# Nanobody variants against a Burkholderia DUF6566 protein

The target is a DUF6566 domain-containing protein from Burkholderia.

Target sequence: MHERIECHFDEFDGCEIIVESVQPAPGSTWMANVRVRKDGVESPRRYDFDTEYETSEEAKRAGFEIGRAIVRDINR

Starting nanobody, numbered sequentially: QLQLVESGGGLVQAGGSMRLSCAASGSISDYVMGWHRQAPGKQRELVAAIFLSATKYDDSVKGRFTISRDNTKNTVYLQMNSLKVEDTAVYYCARSGVFDGLKTYWGQGTQVTVSS

Here is the predicted structure of the unmutated complex.
Amino acid sequence: MHERIECHFDEFDGCEIIVESVQPAPGSTWMANVRVRKDGVESPRRYDFDTEYETSEEAKRAGFEIGRAIVRDINR
Amino acid sequence: QLQLVESGGGLVQAGGSMRLSCAASGSISDYVMGWHRQAPGKQRELVAAIFLSATKYDDSVKGRFTISRDNTKNTVYLQMNSLKVEDTAVYYCARSGVFDGLKTYWGQGTQVTVSS
Repeated sequence: MHERIECHFDEFDGCEIIVESVQPAPGSTWMANVRVRKDGVESPRRYDFDTEYETSEEAKRAGFEIGRAIVRDINR
Repeated sequence: QLQLVESGGGLVQAGGSMRLSCAASGSISDYVMGWHRQAPGKQRELVAAIFLSATKYDDSVKGRFTISRDNTKNTVYLQMNSLKVEDTAVYYCARSGVFDGLKTYWGQGTQVTVSS
């Protein structure tokens, strides 16, 4: 099994967004694991969503879109 | 006040299909949209949720139900296929935040009755 994980980081509106683009096996679709931290504390999420994308770039873009939406929820 | 209005429920025979719609009076783009159901004598339970491109399904409906949305119409859908008598319930549309401390807004509910 040759899992690929690509980690990406950004800062948005005072929060850290961490996106992991994960391909569980060669030729599989990609997943986006998204975490958001504020002041070093990871924010809890209501649901543990399933994600599926055709490319690593799509997973990365979708992951940051999800991350930014979480940050907006936190800062409301 | 956000308003959520469900439609599309009714009576259907087991094995059949039905599509529920939920029209929101405001934007749904950055929110978790979900369908919950409550059968007589049971607690309300999550059926499906969608957030941007991500989804979640209760195990009992995986492969049979599909949640989708149209952000330009502020509308969420639940396509229900291969319906079973056990799917009989009032189905509620909900808008919530990804952060679990935010208020959830609920629709009035729509009855789905699956007859054998």

All structures are predicted, and every effect on binding is computed from them rather than measured.

## 1. Ser96Glu

In the binder's CDR3, Ser96 lies against target Arg46 and hydrogen-bonds to it. Ser96Glu is computed to be unfavorable, so the starting design remains the parent. The variant has no reliable pose; the longer, charged side chain may not fit this parent's interface.

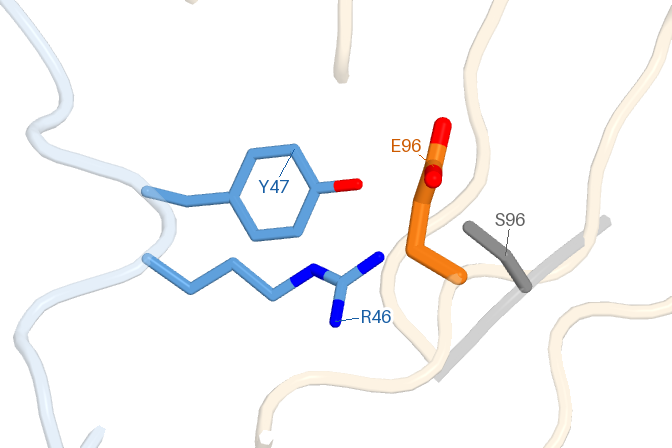
Ser96Glu near target Arg46 and Tyr47, with the old side chain gray, the new one orange and target residues blue. Here and below, any dashes link polar atoms that lie close in one sampled model; the text counts only contacts that most of the models share.

## 2. Val98Pro

Val98 in CDR3 touches target Arg45 and Ile70, and its backbone hydrogen-bonds to Asp73 and the Arg46 backbone. Proline here is computed to be unfavorable. No dependable complex emerges, perhaps because proline lacks an amide hydrogen and restricts the loop's shape.

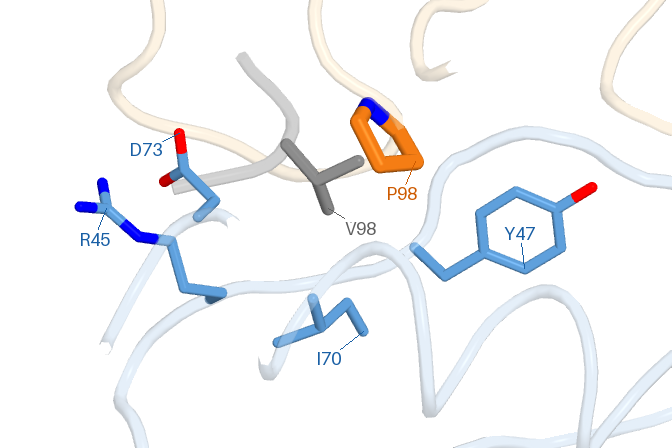
Val98Pro with target Arg45, Tyr47, Ile70 and Asp73.

## 3. Asp100Lys and Gly101Glu

The backbone of CDR3 Asp100 hydrogen-bonds to target Arg46, which Gly101 only grazes. Together, Asp100Lys and Gly101Glu are computed to be strongly unfavorable. The binder's placement becomes uncertain, and either the rearranged charges or the loss of a flexible glycine could be responsible.

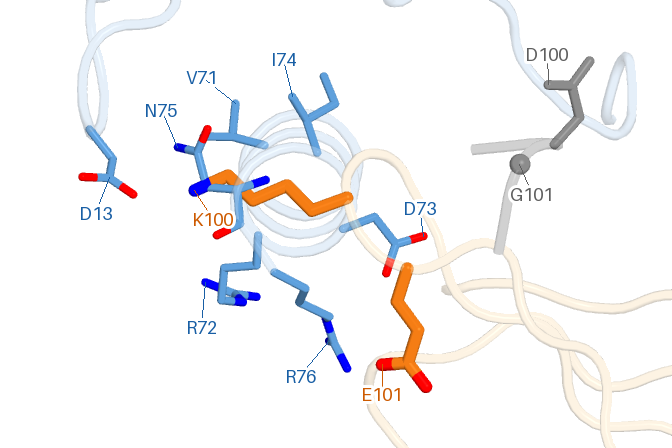
Asp100Lys and Gly101Glu laid onto the parent's pose, with target Asp13 and Val71 through Arg76.

## 4. Asp30Ser and Phe51Pro

Asp30 in CDR1 forms a salt bridge with target Arg72, while Phe51 in CDR2 rests on target Phe49, Ile66 and Ala69. Changing them to serine and proline is computed to be highly unfavorable, with no credible pose. Lost charge pairing or a distorted CDR2 might explain this.

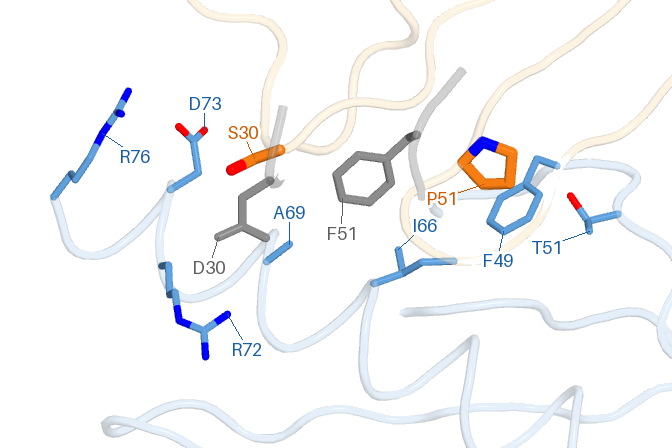
Phe51Pro and Asp30Ser with target Phe49, Ile66, Ala69 and Arg72.

## 5. Val32Leu and Phe51Leu

This step puts leucine at CDR1 Val32, which contacts target Tyr47 and Phe49, and at Phe51, which contacts target Phe49, Ile66 and Ala69. The pair is computed to be favorable and becomes the parent.

Both leucines settle on target Phe49. Binder Ala54 reaches target Ile66, and the backbones of binder Thr55 and Tyr57 gain hydrogen bonds to target Thr51 and Asp50, respectively. Binder Ala49 leaves target Phe49, and binder Ser53 and Ser96 lose their bonds to target Tyr53 and Arg46. CDR2 appears to reseat around the hydrophobic patch, though neither substitution can be credited alone.

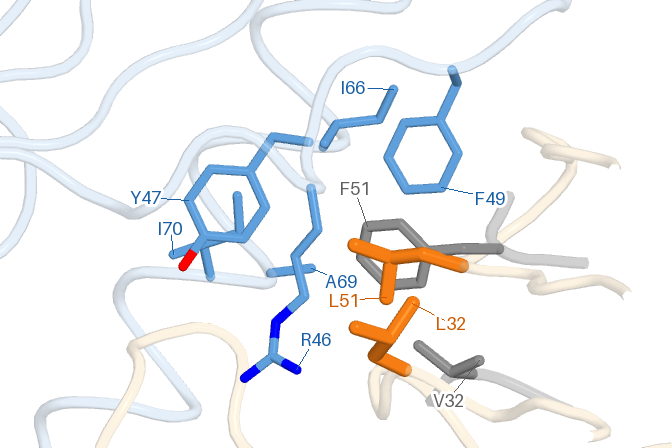
Val32Leu and Phe51Leu with target Tyr47, Phe49, Ile66 and Ile70.

## 6. Leu52Gln and Lys56Asn

In CDR2, Leu52 leans on Glu65 and Ile66 of the target helix, and Lys56 lies on target Phe49. Leu52Gln with Lys56Asn is computed to be unfavorable and is dropped. Gln52 touches target Ala69, and Asn56 hydrogen-bonds to the backbone of target Asp48. These contacts probably do not repay the lost nonpolar packing.

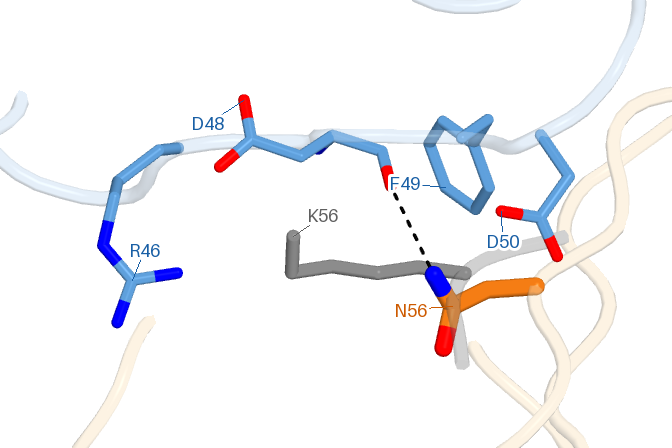
Lys56Asn with target Asp48, Phe49 and Asp50.

## 7. Ser96Glu

In the current parent, Ser96 only brushes target Arg46 and Asp73. Here Ser96Glu is computed to be favorable and is carried forward. Glu96 forms a salt bridge with target Arg45, and binder Tyr31 gains contact with target Asp73. The same substitution was unfavorable in step 1, which suggests that the leucines at 32 and 51 create a geometry in which the carboxylate can find a partner.

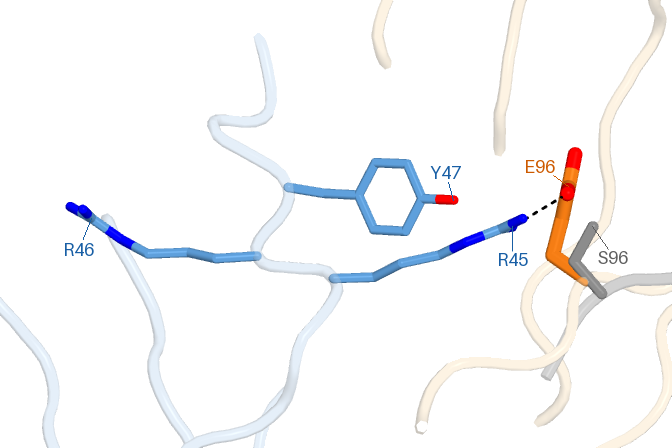
Ser96Glu with target Arg45, Arg46 and Tyr47.

## 8. Gly97Arg and Asp100Thr

Within CDR3, the Gly97 backbone hydrogen-bonds to target Arg45, and Asp100 sits against target Pro44. Substituting arginine and threonine is computed to be strongly unfavorable. No trustworthy pose results. An arginine near target Arg45 could bring crowding and repulsion, but its effect is not isolated.

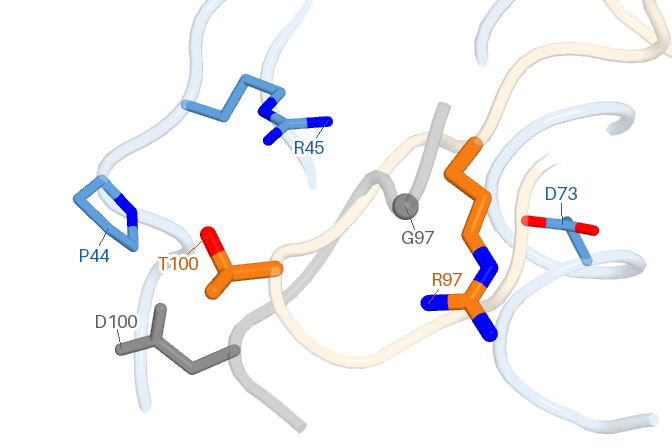
Gly97Arg and Asp100Thr with target Pro44, Arg45 and Asp73.

## 9. Leu32Glu and Ala54Ile

Binder Leu32 covers target Tyr47 and Phe49, and binder Ala54 fits against target Phe49 and Ile66. The combination of Leu32Glu and Ala54Ile is computed to be very unfavorable, leaving the complex unresolved. Glutamate may bury a charge among aromatic rings, and isoleucine may overfill a small space.

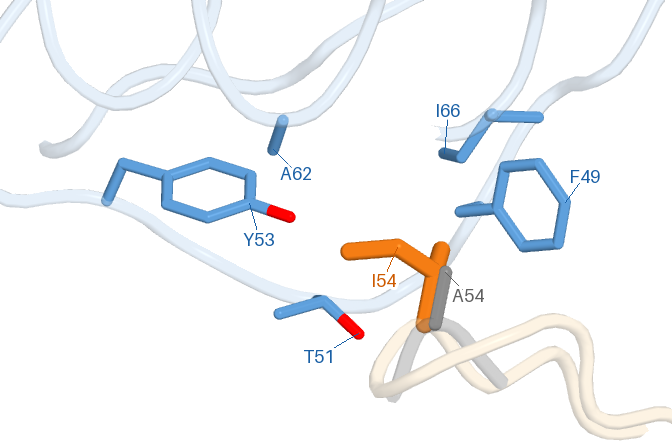
Ala54Ile with target Phe49, Tyr53 and Ile66.

## 10. Leu51Glu

Leu51 in CDR2 now nestles among target Phe49, Ile66 and Ile70. Leu51Glu is computed to be strongly unfavorable. The binder cannot be placed reliably, probably because a carboxylate would shed its water in this nonpolar site without gaining a partner.

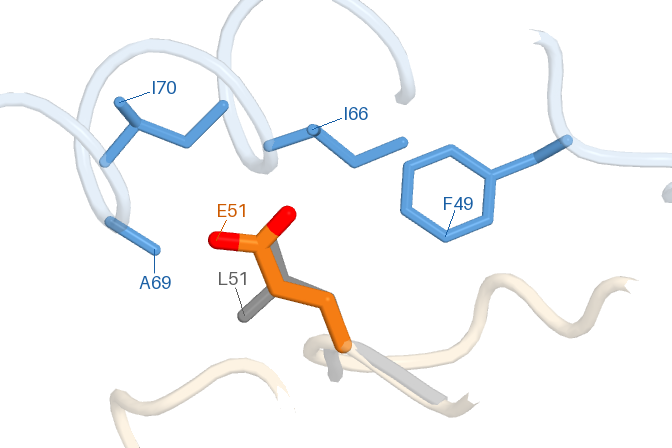
Leu51Glu laid onto the parent's pose, with target Phe49, Ile66, Ala69 and Ile70.

## 11. Leu32Ile and Lys56Tyr

Binder Leu32 contacts target Tyr47 and Phe49, while binder Lys56 runs along target Phe49 and Asp50. Replacing them with isoleucine and tyrosine is computed to be unfavorable. Tyr56 meets both target rings, and binder Leu46 and Ala49 reach Tyr47, but Ile32 hardly contacts Tyr47 and binder Asp100 leaves target Pro44. Isoleucine branches nearer the backbone and may lack leucine's reach.

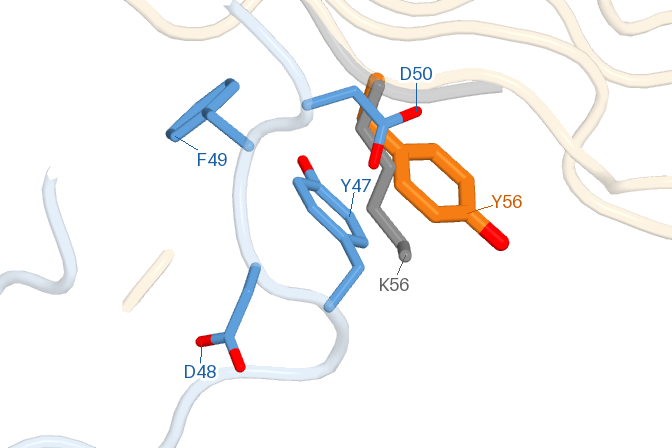
Lys56Tyr with target Tyr47, Phe49 and Asp50.

## 12. Leu32Arg and Phe99Leu

This step pairs Leu32Arg, over target Tyr47 and Phe49, with Phe99Leu, where the CDR3 ring touches target Glu42, Ser43 and Ile74. It is computed to be highly unfavorable and yields no convincing pose. As in step 9, a charge at 32 is a plausible cause, although losing the ring could also matter.

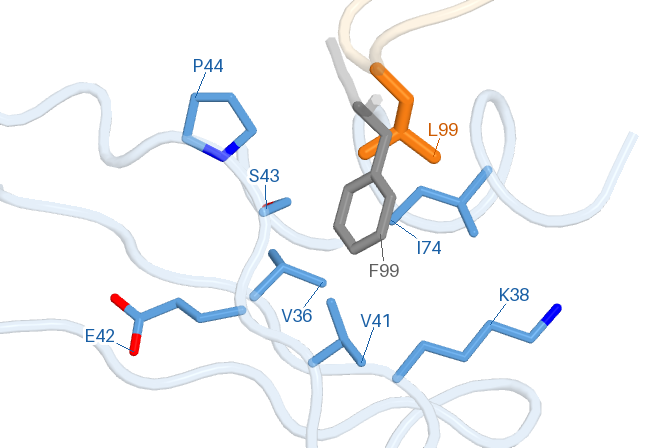
Phe99Leu with target Glu42, Ser43 and Ile74.

## 13. Leu52Tyr

Binder Leu52 lies along the target helix at Glu65, Ile66 and Ala69. Tyrosine in its place is computed to be strongly unfavorable. Tyr52 keeps Glu65 and Ala69 but loses Ile66. Binder Leu46 and Lys56 gain target Tyr47, yet the Glu96 salt bridge breaks, and binder Leu51 and Asp100 part from target Ile70 and Pro44. The larger ring seems to shift the whole binder.

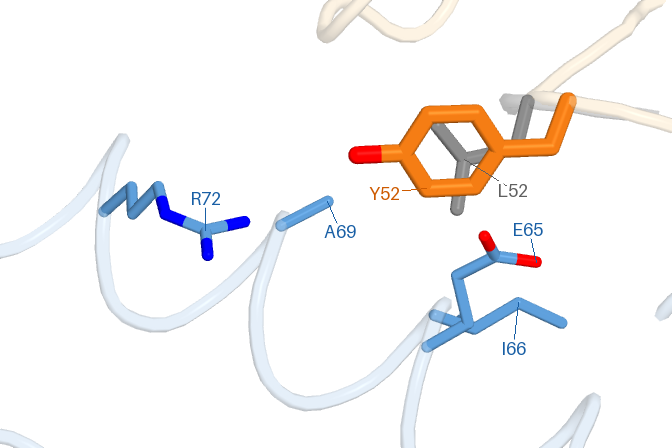
Leu52Tyr with target Glu65, Ile66, Ala69 and Arg72.

## 14. Asp100Tyr

Asp100Tyr changes only the CDR3 residue resting on target Pro44. It is computed to be very unfavorable. Without a reliable pose, contacts cannot explain the result, though the ring may be too bulky for this loop position.

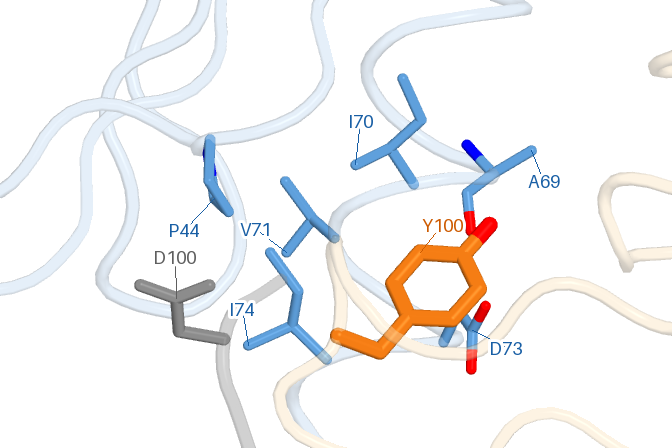
Asp100Tyr laid onto the parent's pose, with target Pro44, Ile70, Asp73 and Ile74.

## 15. Tyr57His

Tyr57 in CDR2 hydrogen-bonds through its backbone to target Asp50. Tyr57His is computed to be favorable and joins the parent. His57 makes the same backbone bond, so the contacts leave the gain unexplained.

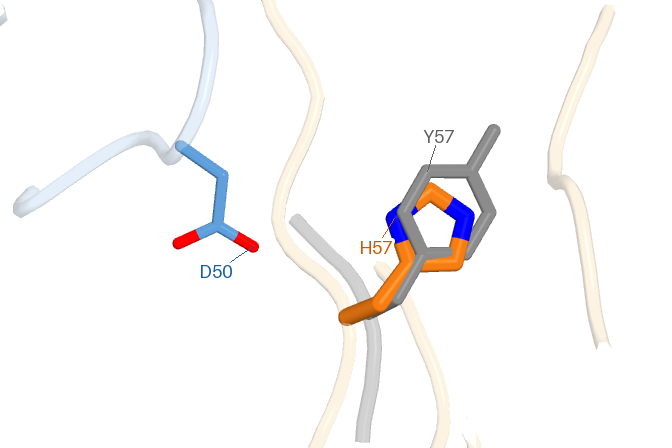
Tyr57His with target Asp50.

## 16. Gly97Glu

Gly97 in CDR3 now makes only glancing contact with target Arg45. Glutamate here is computed to be unfavorable. Its backbone bonds to target Arg46, and binder Asp30, Val98 and Phe99 gain contacts with target Arg72, Asp73 and Pro44, respectively. However, binder Tyr31, Leu51 and Leu102 lose their packing against target Asp73, Ile70 and Ile74. A side chain at 97 may loosen the fit along the helix.

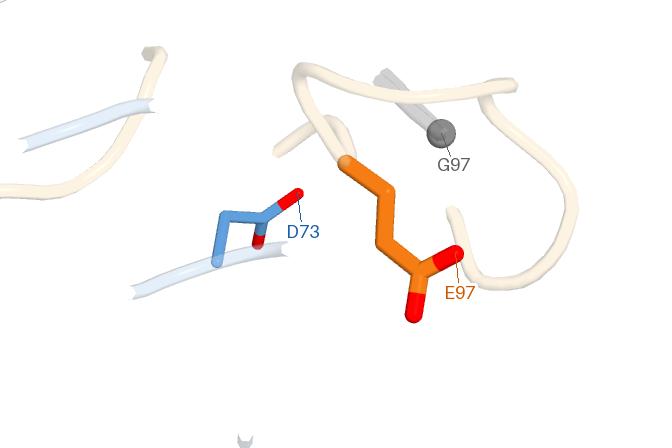
Gly97Glu with target Asp73.

## 17. Thr55Ser

The backbone of CDR2 Thr55 hydrogen-bonds to target Thr51 and to the backbone of target Asp50. Thr55Ser is computed to be about neutral, and the parent keeps threonine. Serine preserves these bonds, although binder Leu32 slips off target Phe49. The position appears to work mainly through its backbone.

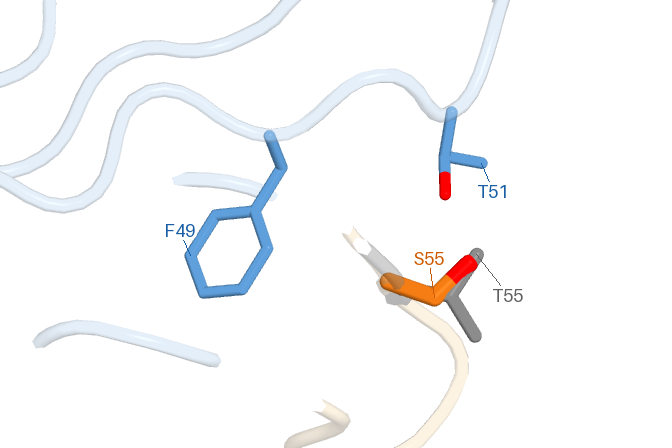
Thr55Ser with target Phe49 and Thr51.

## 18. Asp100Pro and Leu102Ile

In CDR3, Asp100 touches target Pro44 and Leu102 touches target Ile74. Asp100Pro with Leu102Ile is computed to be favorable, and both are kept. Each new residue retains the same partner. Proline may steady the loop, or isoleucine may fit the helix better; this step cannot separate the two.

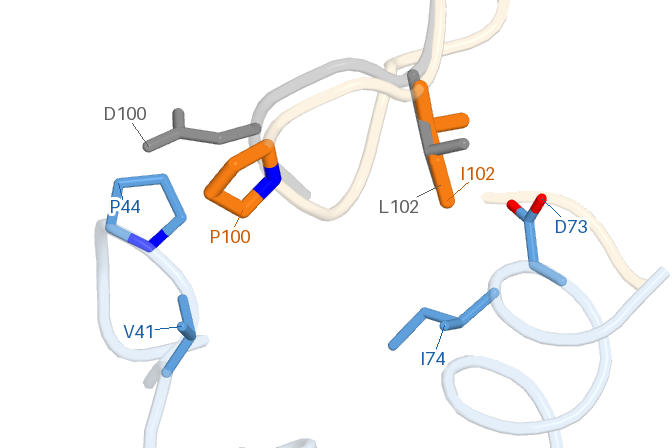
Asp100Pro and Leu102Ile with target Pro44 and Ile74.

## Final design and what the target wants

The best design carries Val32Leu, Phe51Leu, Tyr57His, Ser96Glu, Asp100Pro and Leu102Ile, and its predicted binding is far better than that of the start.

Final sequence: QLQLVESGGGLVQAGGSMRLSCAASGSISDYLMGWHRQAPGKQRELVAAILLSATKHDDSVKGRFTISRDNTKNTVYLQMNSLKVEDTAVYYCAREGVFPGIKTYWGQGTQVTVSS

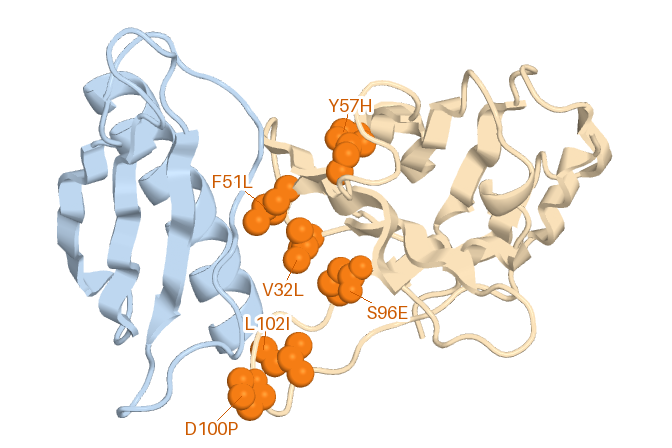
The final complex, with the target pale blue, the binder pale orange and side chains that differ from the start as orange spheres.

The predictions favor compact nonpolar side chains over target Tyr47, Phe49 and the helix face at Ile66, Ala69 and Ile70. The binder supplies these with leucines at 32, 51 and 52, plus Ala54 and Val98. Alongside them, binder positions 55 and 57 hold target Asp50 through backbone hydrogen bonds, with threonine or serine tolerated at 55 and histidine preferred to tyrosine at 57.

In CDR3, the favored arrangement keeps Gly97, sets Phe99 between the target loop around Glu42 and helix residue Ile74, and places Pro100 and Ile102 on target Pro44 and Ile74. Glutamate at 96 is favored with Leu32 and Leu51 present, although its salt bridge is not evident in the final model. That model instead pairs binder Asp30 with target Arg76 and binder Lys62 with target Asp50.

The predictions argue against glutamate at binder positions 51 and 97, tyrosine at 52 and 100, and proline at 98. Charge at 32 also looks best avoided, though it appears only in paired substitutions.